The target is a PadR family transcriptional regulator, possibly only one domain of it; proteins of this family typically bind DNA and control gene expression. The binder, a 66-residue miniprotein of two helices joined by a loop, sits on a mostly helical surface edged by a few loop residues. Every structure here is modelled, and every verdict on binding is computed from such models, not measured.

Target sequence: MAIQHAVLALLARGPSYGYELKGAFEAAVGPQWGPLNIGHLYQILDRLSRDGLVVAERRSQPVKPDRVVYEITADGRAELDRWLTAPSPRSGGFRDDFFLKVTAAARSGEASVVRSVLTNQRGHLLRELRNLDGLRRRADDPVVRLLLSAAGRHVEADLAFVDDAEAALLADGGVTLAGLADAPPSDRSAGRAARADPIDAAARPDDGTGPTRAAG

Starting binder sequence: SDDSEENEAIKEYIKEQIDYLIALAFLLEAALFEDPGGSDNDIIREIIRQMQEEIARLERLLEQYQ

Folding the sequences together gives this model.
């Protein structure tokens, strides 16, 4: 679906030769996977033509070889407009690969495993955010800046999740979302039901007053 | 079986993610072709490179479900 609408968007600006679409598509995928994916592009072009969304015309050239020219139809423009104006559904909120990793680490019952997973991810995300911010400050084109801002916002959301996981899984001796540890705590006495001493209850020393969120 | 159906659902999800990345990289590559002297072209190439790294990662992940 996504590639079909990208083709329609490119052709909405004017007719294109098939070899130009091929060249841009191969460059987009890159040298490792581009050749494996080019048949996919031609299958999409054939489907769009069969569905009446584009027309393909063989043109004789004075210098050879013959070339196929693709042009969007009125139905293709209507399909593009339908897709552009429809809201994009957000993909499933529970299909986060890192959330699975955090959940698995939490079920190990080892705070050191959870801490390592969160620390490693945070370091990676902070490096990525710095790179995106550097590119964004240099970009002049509003669409390019918007893409970099969108990427940065997603990294910031992932960093916030890392902070949330740290607070939920490691603070106050491993307090869970239900307020009780379901896995063996790594830093606290599992057999003590009484309110922990202030030492045992110190999540970070200042849950409301300390350094807050991103370690940036 | 349930395992076979779950594998097919995972493969379809991965393929959808690959298709979105390719589609966006495709639009960016077309912009490079249309304006070879664009002032942001080095940045656009870096964005495409990052998308290509993710495409490659997902293609390898997809191979693990064969």
């Amino acid at each position: 679906m996504a590639i079909q609408h990208a083709v329609l968007a490119l052709l909405a600006r004017g007719p294109s030769y098939g070899y130009e679409l091929k060249g841009a598509f191969e460059a987009a995928v890159g040298p490792q996977w581009g050749p494996l994916n080019i048949g996919h592009l031609y299958q999409i072009l054939d489907r769009l033509s069969r569905d009446g969304l584009v027309v393909a015309e063989r043109r004789s050239q004075p210098v050879k070889p013959d070339r196929v020219v693709y042009e969007i139809t009125a139905d293709g423009r209507a399909e593009l407009d339908r897709w552009l104006t429809a809201p994009s559904p957000r993909s499933g909120g529970f299909r986060d690969d890192f959330f699975l990793k955090v959940t698995a680490a939490a079920r190990s019952g080892e705070a050191s495993v959870v801490r390592s997973v969160l620390t490693n991810q945070r370091g990676h995300l902070l490096r990525e955010l710095r790179n995106l911010d550097g590119l964004r400050r240099r970009a002049d084109d509003p669409v390019v800046r918007l893409l970099l801002s969108a990427a940065g916002r997603h990294v910031e959301a992932d960093l916030a999740f890392v902070d949330d996981a740290e607070a939920a899984l490691l603070a106050d001796g491993g307090v869970t979302l239900a307020g009780l540890a379901d896995a063996p705590p790594s830093d606290r006495s599992a057999g003590r039901a009484a309110r922990a001493d202030p030492i045992d209850a110190a999540a970070r020393p200042d849950d409301g007053t300390g350094p807050t969120r991103a370690a940036g | 079986s349930d395992d076979s159906e779950e594998n097919e659902a995972i493969k379809e999800y991965i393929k959808e993610q690959i298709d979105y990345l390719i589609a966006l990289a495709f639009l960016l590559e077309a912009a490079l072709f249309e304006d070879p002297g664009g002032s942001d072209n080095d940045i656009i190439r870096e964005i495409i490179r990052q998308m290509q790294e993710e495409i490659a990662r997902l293609e390898r992940l997809l191979e693990q479900y064969q």

The site has a greasy centre formed by target residues such as Ile3, Ala6, Leu10, Phe25 and Val29, with more hydrophobic surface at Leu135, Val144 and Leu148. Charged target residues, including Arg13, Arg138 and Asp140, lie around it. In the starting model, the binder's helix 1 places Ile22, Ala23, Phe26 and Leu27 against the centre, and Glu34 forms a salt bridge with target Arg13. Asp40, in the loop, hydrogen-bonds to the target backbone at Asp140 and Asp141. Helix 2 adds Ile43, Ile44 and Ile47, while its Gln52 hydrogen-bonds to the target backbone at Ala27 and Ala28. This design is the first incumbent.

The first design carries Ala23→Arg, in helix 1. It is a far poorer predicted binder, and the incumbent stays. Ala23 rests against target Ala2 and Ile3; with arginine, the model no longer settles on a reliable placement. The likely reason is size: a long, charged side chain replaces a very small one at a close contact.

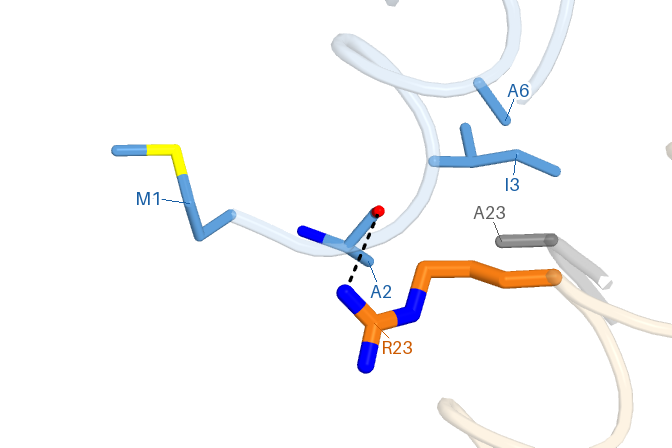
Binder mutation Ala23→Arg, old side chain gray and new one orange, with target Met1, Ala2, Ile3 and Ala6 in blue. The close-ups each come from a single predicted structure, whose polar contacts are dashed; a bond that most other predictions lack is treated as absent in the text.

The next design carries Ile43→Leu, in helix 2. It underperforms the incumbent in silico and is set aside. Ile43 touches target Leu135, Arg138 and Ala139; leucine keeps the first and last but exchanges Arg138 for Val144. The two side chains match in size and polarity, so the contacts alone do not explain the drop.

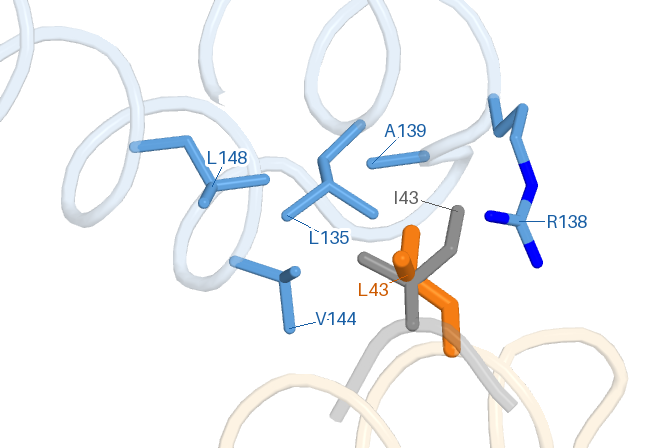
Binder mutation Ile43→Leu near target Leu135, Arg138, Ala139, Val144 and Leu148.

Three mutations come together next: Tyr20→Leu, Phe33→Thr and Asp40→Ser. The set is predicted to be harmless, about level with the incumbent, which is retained. Leu20 still meets target Ala2, whereas Thr33 loses Phe33's contact with target Gly23 and Ala24. Ser40 keeps the hydrogen bonds to the backbone of target Asp140 and Asp141, which may help explain why so little changes.

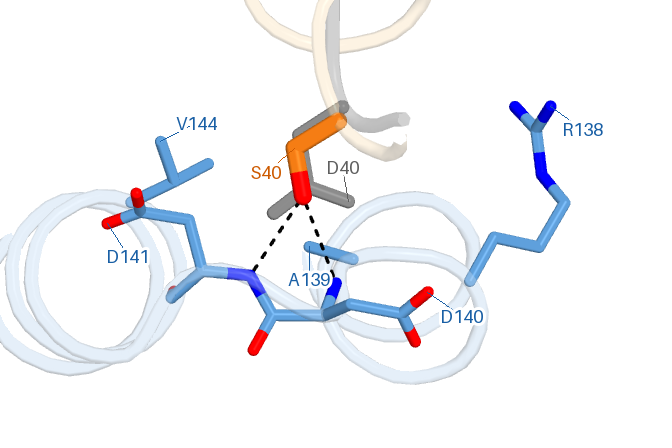
Binder mutation Asp40→Ser near target Arg138, Ala139, Asp140, Asp141 and Val144.

In helix 2, Glu46→Arg is paired with Gln52→Leu. Predicted binding is weaker, and the incumbent is unchanged. Arg46 still touches target Leu135 but brings its positive charge close to target Arg138. Leu52 loses the hydrogen bonds to the target backbone and keeps only faint contacts, a plausible cost since leucine's side chain cannot form them. The pair does not show which mutation matters more.

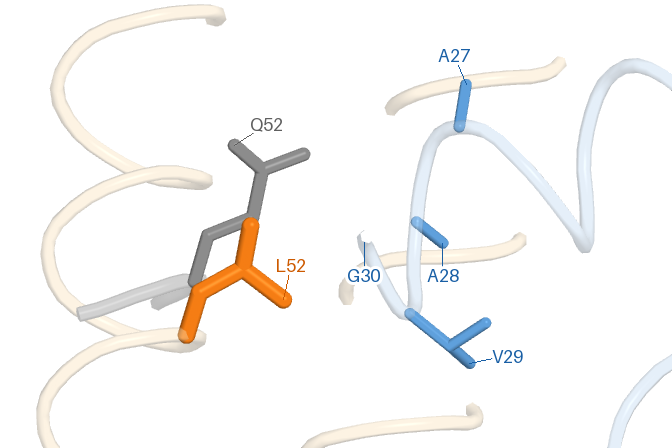
Binder mutation Gln52→Leu near target Ala27, Ala28, Val29 and Gly30.

Another design combines Ile22→Leu, Phe33→Gly and Asp40→Tyr. It falls far behind the incumbent in the prediction and is dropped. Ile22 fits among target Ile3, Phe25 and Val29, Phe33 lies on Gly23 and Ala24, and Asp40 bonds to the loop backbone. No trustworthy arrangement emerges for the replacements, so the blame cannot be divided among them.

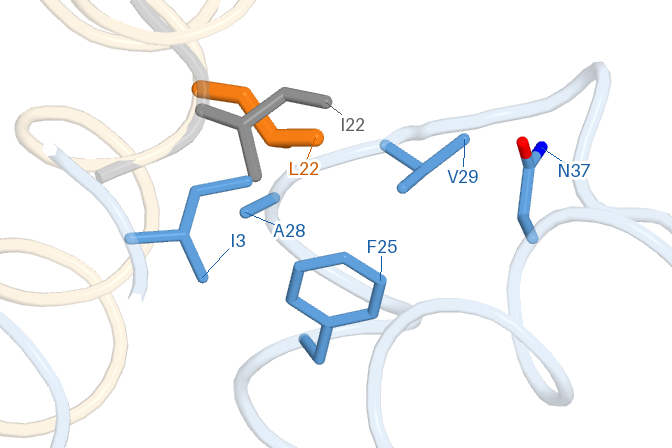
Binder mutation Ile22→Leu near target Ile3, Phe25, Ala28, Val29 and Asn37.

Helix 1 then takes Ala23→Ile, Leu27→Phe and Phe33→Leu. The trio is predicted to be harmful, and the incumbent holds. Ile23 shifts from target Ala2 towards Ala6, Phe27 keeps Leu10 but gives up Ala6, and Leu33 has no lasting contact. Neighbouring Ile22, Phe26 and Ala30 each lose a contact too, as might be expected if the added bulk disturbs the packing.

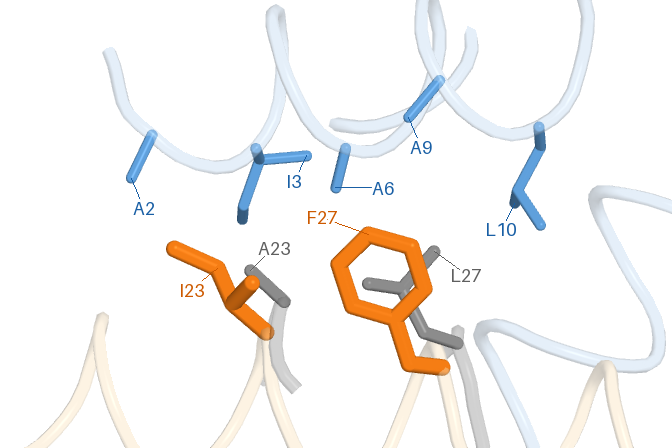
Binder mutations Ala23→Ile and Leu27→Phe near target Ala2, Ile3, Ala6, Ala9 and Leu10.

The following design has Asp40→Trp, Ile43→Glu and Ala56→Tyr. It is a much poorer predicted binder than the incumbent, which remains in place. Asp40 and Ile43 both make clear contacts in the incumbent, while Ala56 only grazes target Gln32 and Trp33. The new side chains have no dependable placement. Bulky tryptophan in place of a small, hydrogen-bonding aspartate is one possible cause among three.

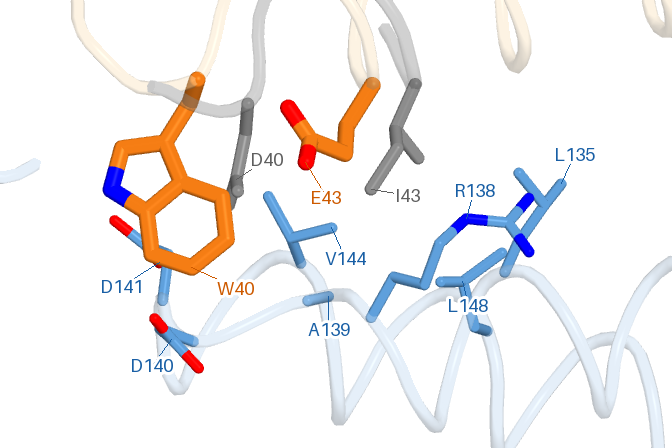
Binder mutations Asp40→Trp and Ile43→Glu near target Leu135, Arg138, Ala139, Asp140, Asp141, Val144 and Leu148.

Ala23→Met is tested with Gln50→Tyr. Predicted binding is far weaker, and the incumbent is kept. Gln50, in helix 2, has only slight contact with target Asn131, Leu132 and Leu135, whereas Ala23 sits directly on Ala2 and Ile3. Neither new residue is placed reliably. Methionine's extra length at 23 is a reasonable suspect, but the pairing leaves this open.

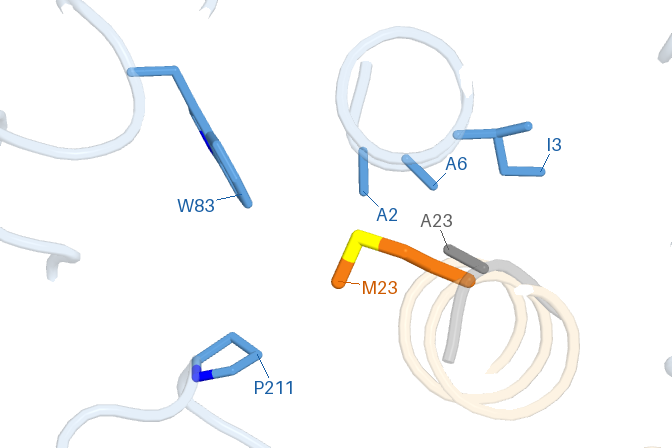
Binder mutation Ala23→Met, drawn with target Ala2, Ile3, Ala6, Trp83 and Pro211.

Ala23→Glu and Asp40→Leu form the next pair. The design underperforms heavily in silico, leaving the incumbent as it was. Glu23 puts a larger, charged side chain where alanine met Ala2 and Ile3, and Leu40 cannot replace aspartate's side-chain hydrogen bonds to the target loop. Either could hurt, but the model gives no firm position for them.

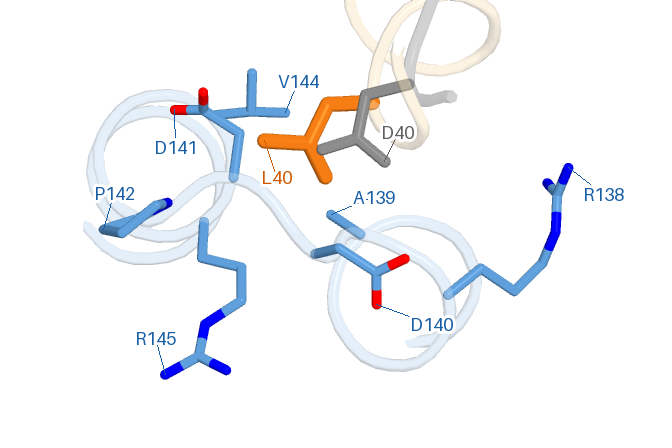
Binder mutation Asp40→Leu, laid onto the earlier design's pose, near target Arg138, Ala139, Asp140, Asp141, Pro142, Val144 and Arg145.

Next comes Glu29→Gln alone, in helix 1. It outperforms the incumbent in silico and becomes the new one. Both side chains touch the same target residues, Ala24, Ala27 and Ala28, so the contact list shows no difference. What changes is charge: glutamine is nearly the same size but neutral, which probably suits these nonpolar neighbours better.

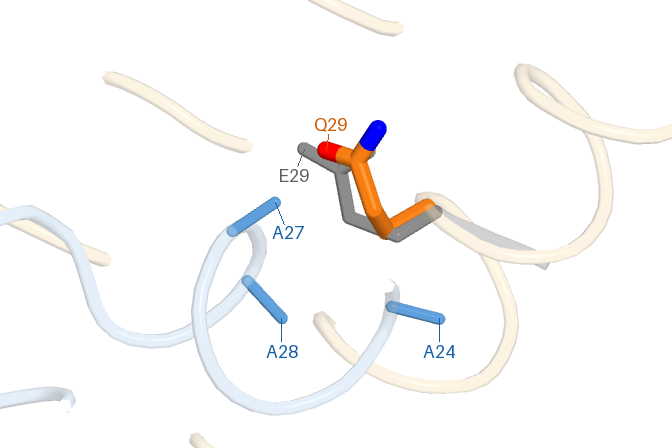
Binder mutation Glu29→Gln near target Ala24, Ala27 and Ala28.

From that design, Gln29→Ala is combined with Glu59→Phe and Leu61→Glu. The result comes out ahead in the prediction and takes over as incumbent. Ala29 keeps target Ala24 and Ala28 but not Ala27. Phe59 holds on to target Trp33 and Asn37, and its aromatic ring plausibly suits the tryptophan. Glu61 lies near like-charged target Asp97, while Asp19 gains a hydrogen bond to the backbone of Ala2. The gain belongs to the set.

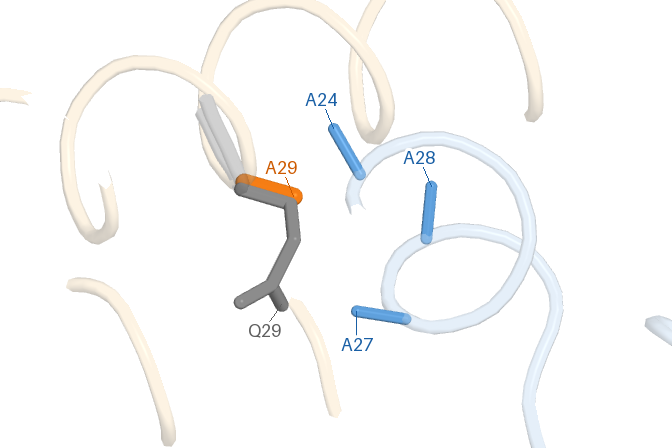
Binder mutation Gln29→Ala near target Ala24, Ala27 and Ala28.

Tyr20→Gln is tried by itself. It is predicted to be harmless, with no real change, so the incumbent stays. Tyrosine has only marginal contact with target Ala2 here, and glutamine has no more. With so little at stake in the contact, the side chain's identity probably matters little.

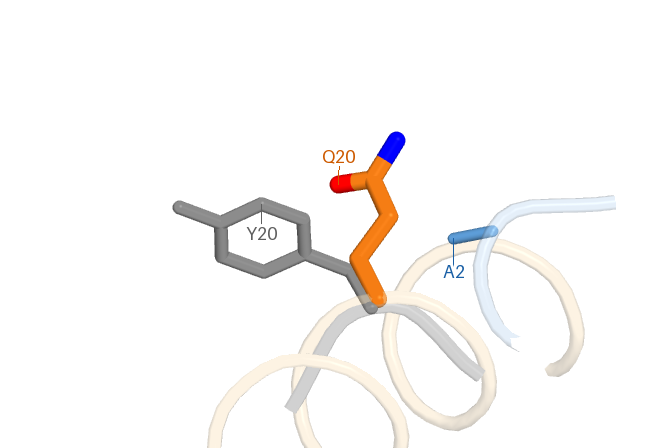
Binder mutation Tyr20→Gln near target Ala2.

Ala31→Met, also in helix 1, is another single mutation. The design ranks level with the incumbent and does not replace it. Ala31 has no steady partner on the target; methionine reaches only far enough to brush Asp141 and Val144, while Ile47 loses its contact with Leu147. Extra length here seems to buy little.

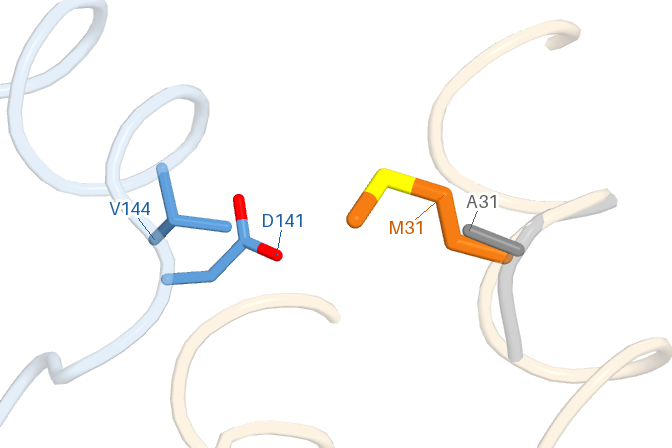
Binder mutation Ala31→Met near target Asp141 and Val144.

Ala30→Met, Ile48→Leu and Gln52→Val are then made together. This is a far poorer predicted binder, and the incumbent stands. Met30 keeps target Leu10 and adds Ala24, yet Leu48 loses its weak touch on Ala27 and Ala28. Val52 gives up the hydrogen bond to the backbone of Ala27, which its nonpolar side chain cannot make. That loss may contribute, though the mutations are not separated.

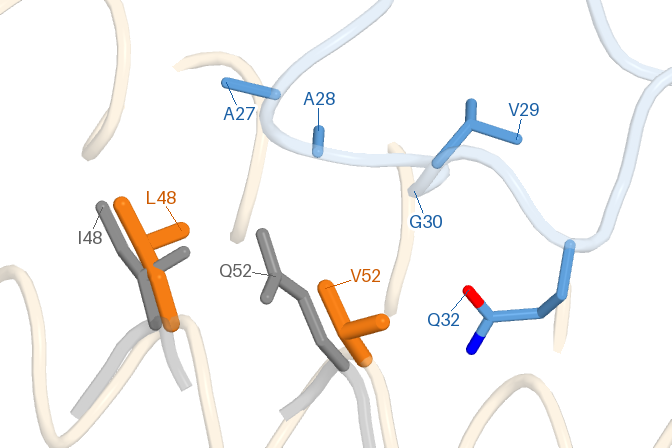
Binder mutations Gln52→Val and Ile48→Leu near target Ala27, Ala28, Val29, Gly30 and Gln32.

A further design joins Tyr20→Lys with Phe33→Gln. Predicted binding is stronger, and this design becomes the incumbent. Lys20 meets Ala2 as lightly as tyrosine did. Gln33 loses contact with target Gly23 but keeps Ala24 and hydrogen-bonds to the backbone of Glu20 and Ala24, something phenylalanine's side chain cannot do. Those bonds are a likely source of the gain, although lysine's share is untested.

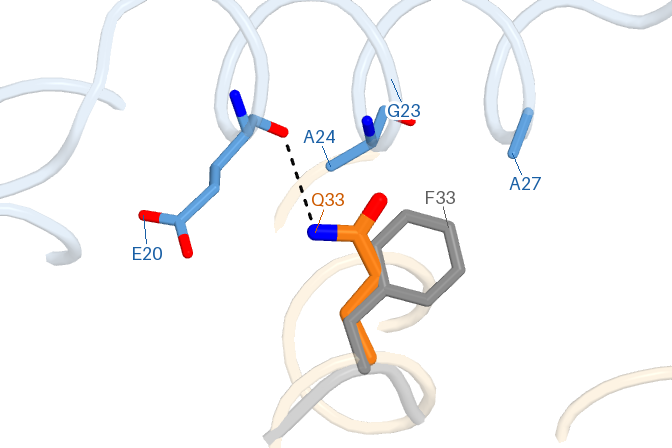
Binder mutation Phe33→Gln near target Glu20, Gly23, Ala24 and Ala27.

Leu27→Phe, Glu34→Arg and Ile44→Phe follow as a set. It is predicted to be harmful, and the incumbent is retained. Phe27 trades target Ala6 for Ala9 while keeping Leu10, and Phe44 still touches Val144. The clearest change is at 34, where a salt bridge with target Arg13 gives way to two positive charges close together, probably a penalty.

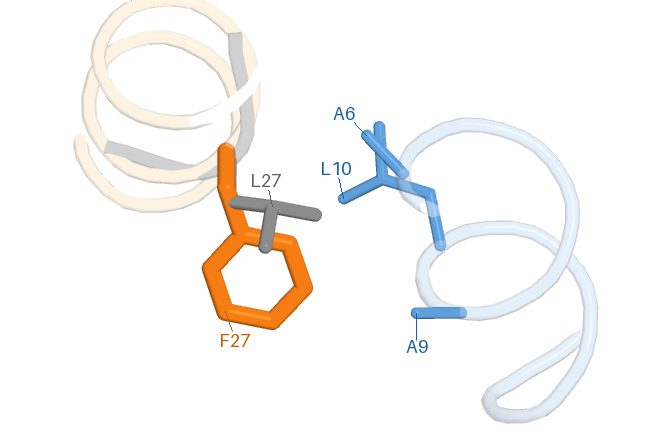
Binder mutation Leu27→Phe near target Ala6, Ala9 and Leu10.

Three helix 2 mutations, Asp42→Leu, Gln52→Asn and Phe59→Leu, make up another design. It comes out behind in the prediction, so the incumbent is unchanged. Asn52 still hydrogen-bonds to the target backbone, now at Ala28 and Gly30, and Leu59 keeps Trp33 but not Asn37. Leu42 loses Asp42's salt bridge with target Arg138, a likely part of the cost.

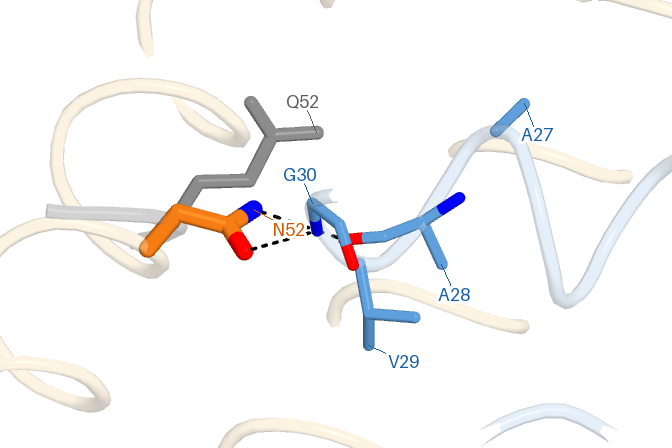
Binder mutation Gln52→Asn near target Ala27, Ala28, Val29 and Gly30.

The best design overall is therefore the one with Lys20, Ala29, Gln33, Phe59 and Glu61, predicted to be far better than the starting binder.

Final binder sequence: SDDSEENEAIKEYIKEQIDKLIALAFLLAAALQEDPGGSDNDIIREIIRQMQEEIARLFRELEQYQ

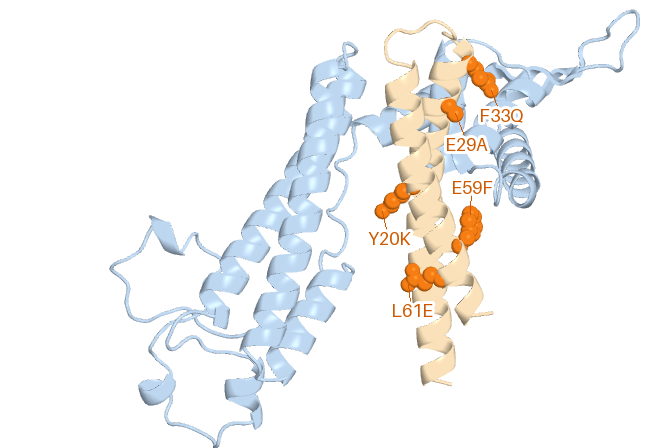
The whole final complex, with the target pale blue, the binder pale orange and the side chains changed from the start as orange spheres.

For this target, the predictions favor a tightly packed helix 1 with small or greasy side chains at its centre. Position 23 wants alanine: arginine alone is far worse, and isoleucine, methionine and glutamate all appear in losing designs. Ile22, Phe26 and Leu27 fill the hydrophobic centre around target Ile3, Leu10 and Phe25, and phenylalanine at 27 loses in both combinations tried. Position 29, facing target alanines, favors a neutral residue; glutamine shows this alone, while alanine's further gain is shared. At 33, glutamine looks promising for its hydrogen bonds, but it was never tested alone. Position 20 tolerates variety.

Around the edges, matched polarity appears to matter. Glu34 and Asp42 pair with target Arg13 and Arg138, and designs that lose either salt bridge fare worse, though always with other changes present. Position 40 favors a small side chain that can hydrogen-bond to the target loop: serine sits in a neutral set, while tyrosine, tryptophan and leucine sit in far worse ones. On helix 2, isoleucine is preferred to leucine at 43, glutamine at 52 has yet to be bettered, and an aromatic residue at 59 is a sensible partner for target Trp33. The things to avoid are bulk at 23, a negative charge at 29, positive charge beside target Arg13 or Arg138, and greasy replacements for Gln52.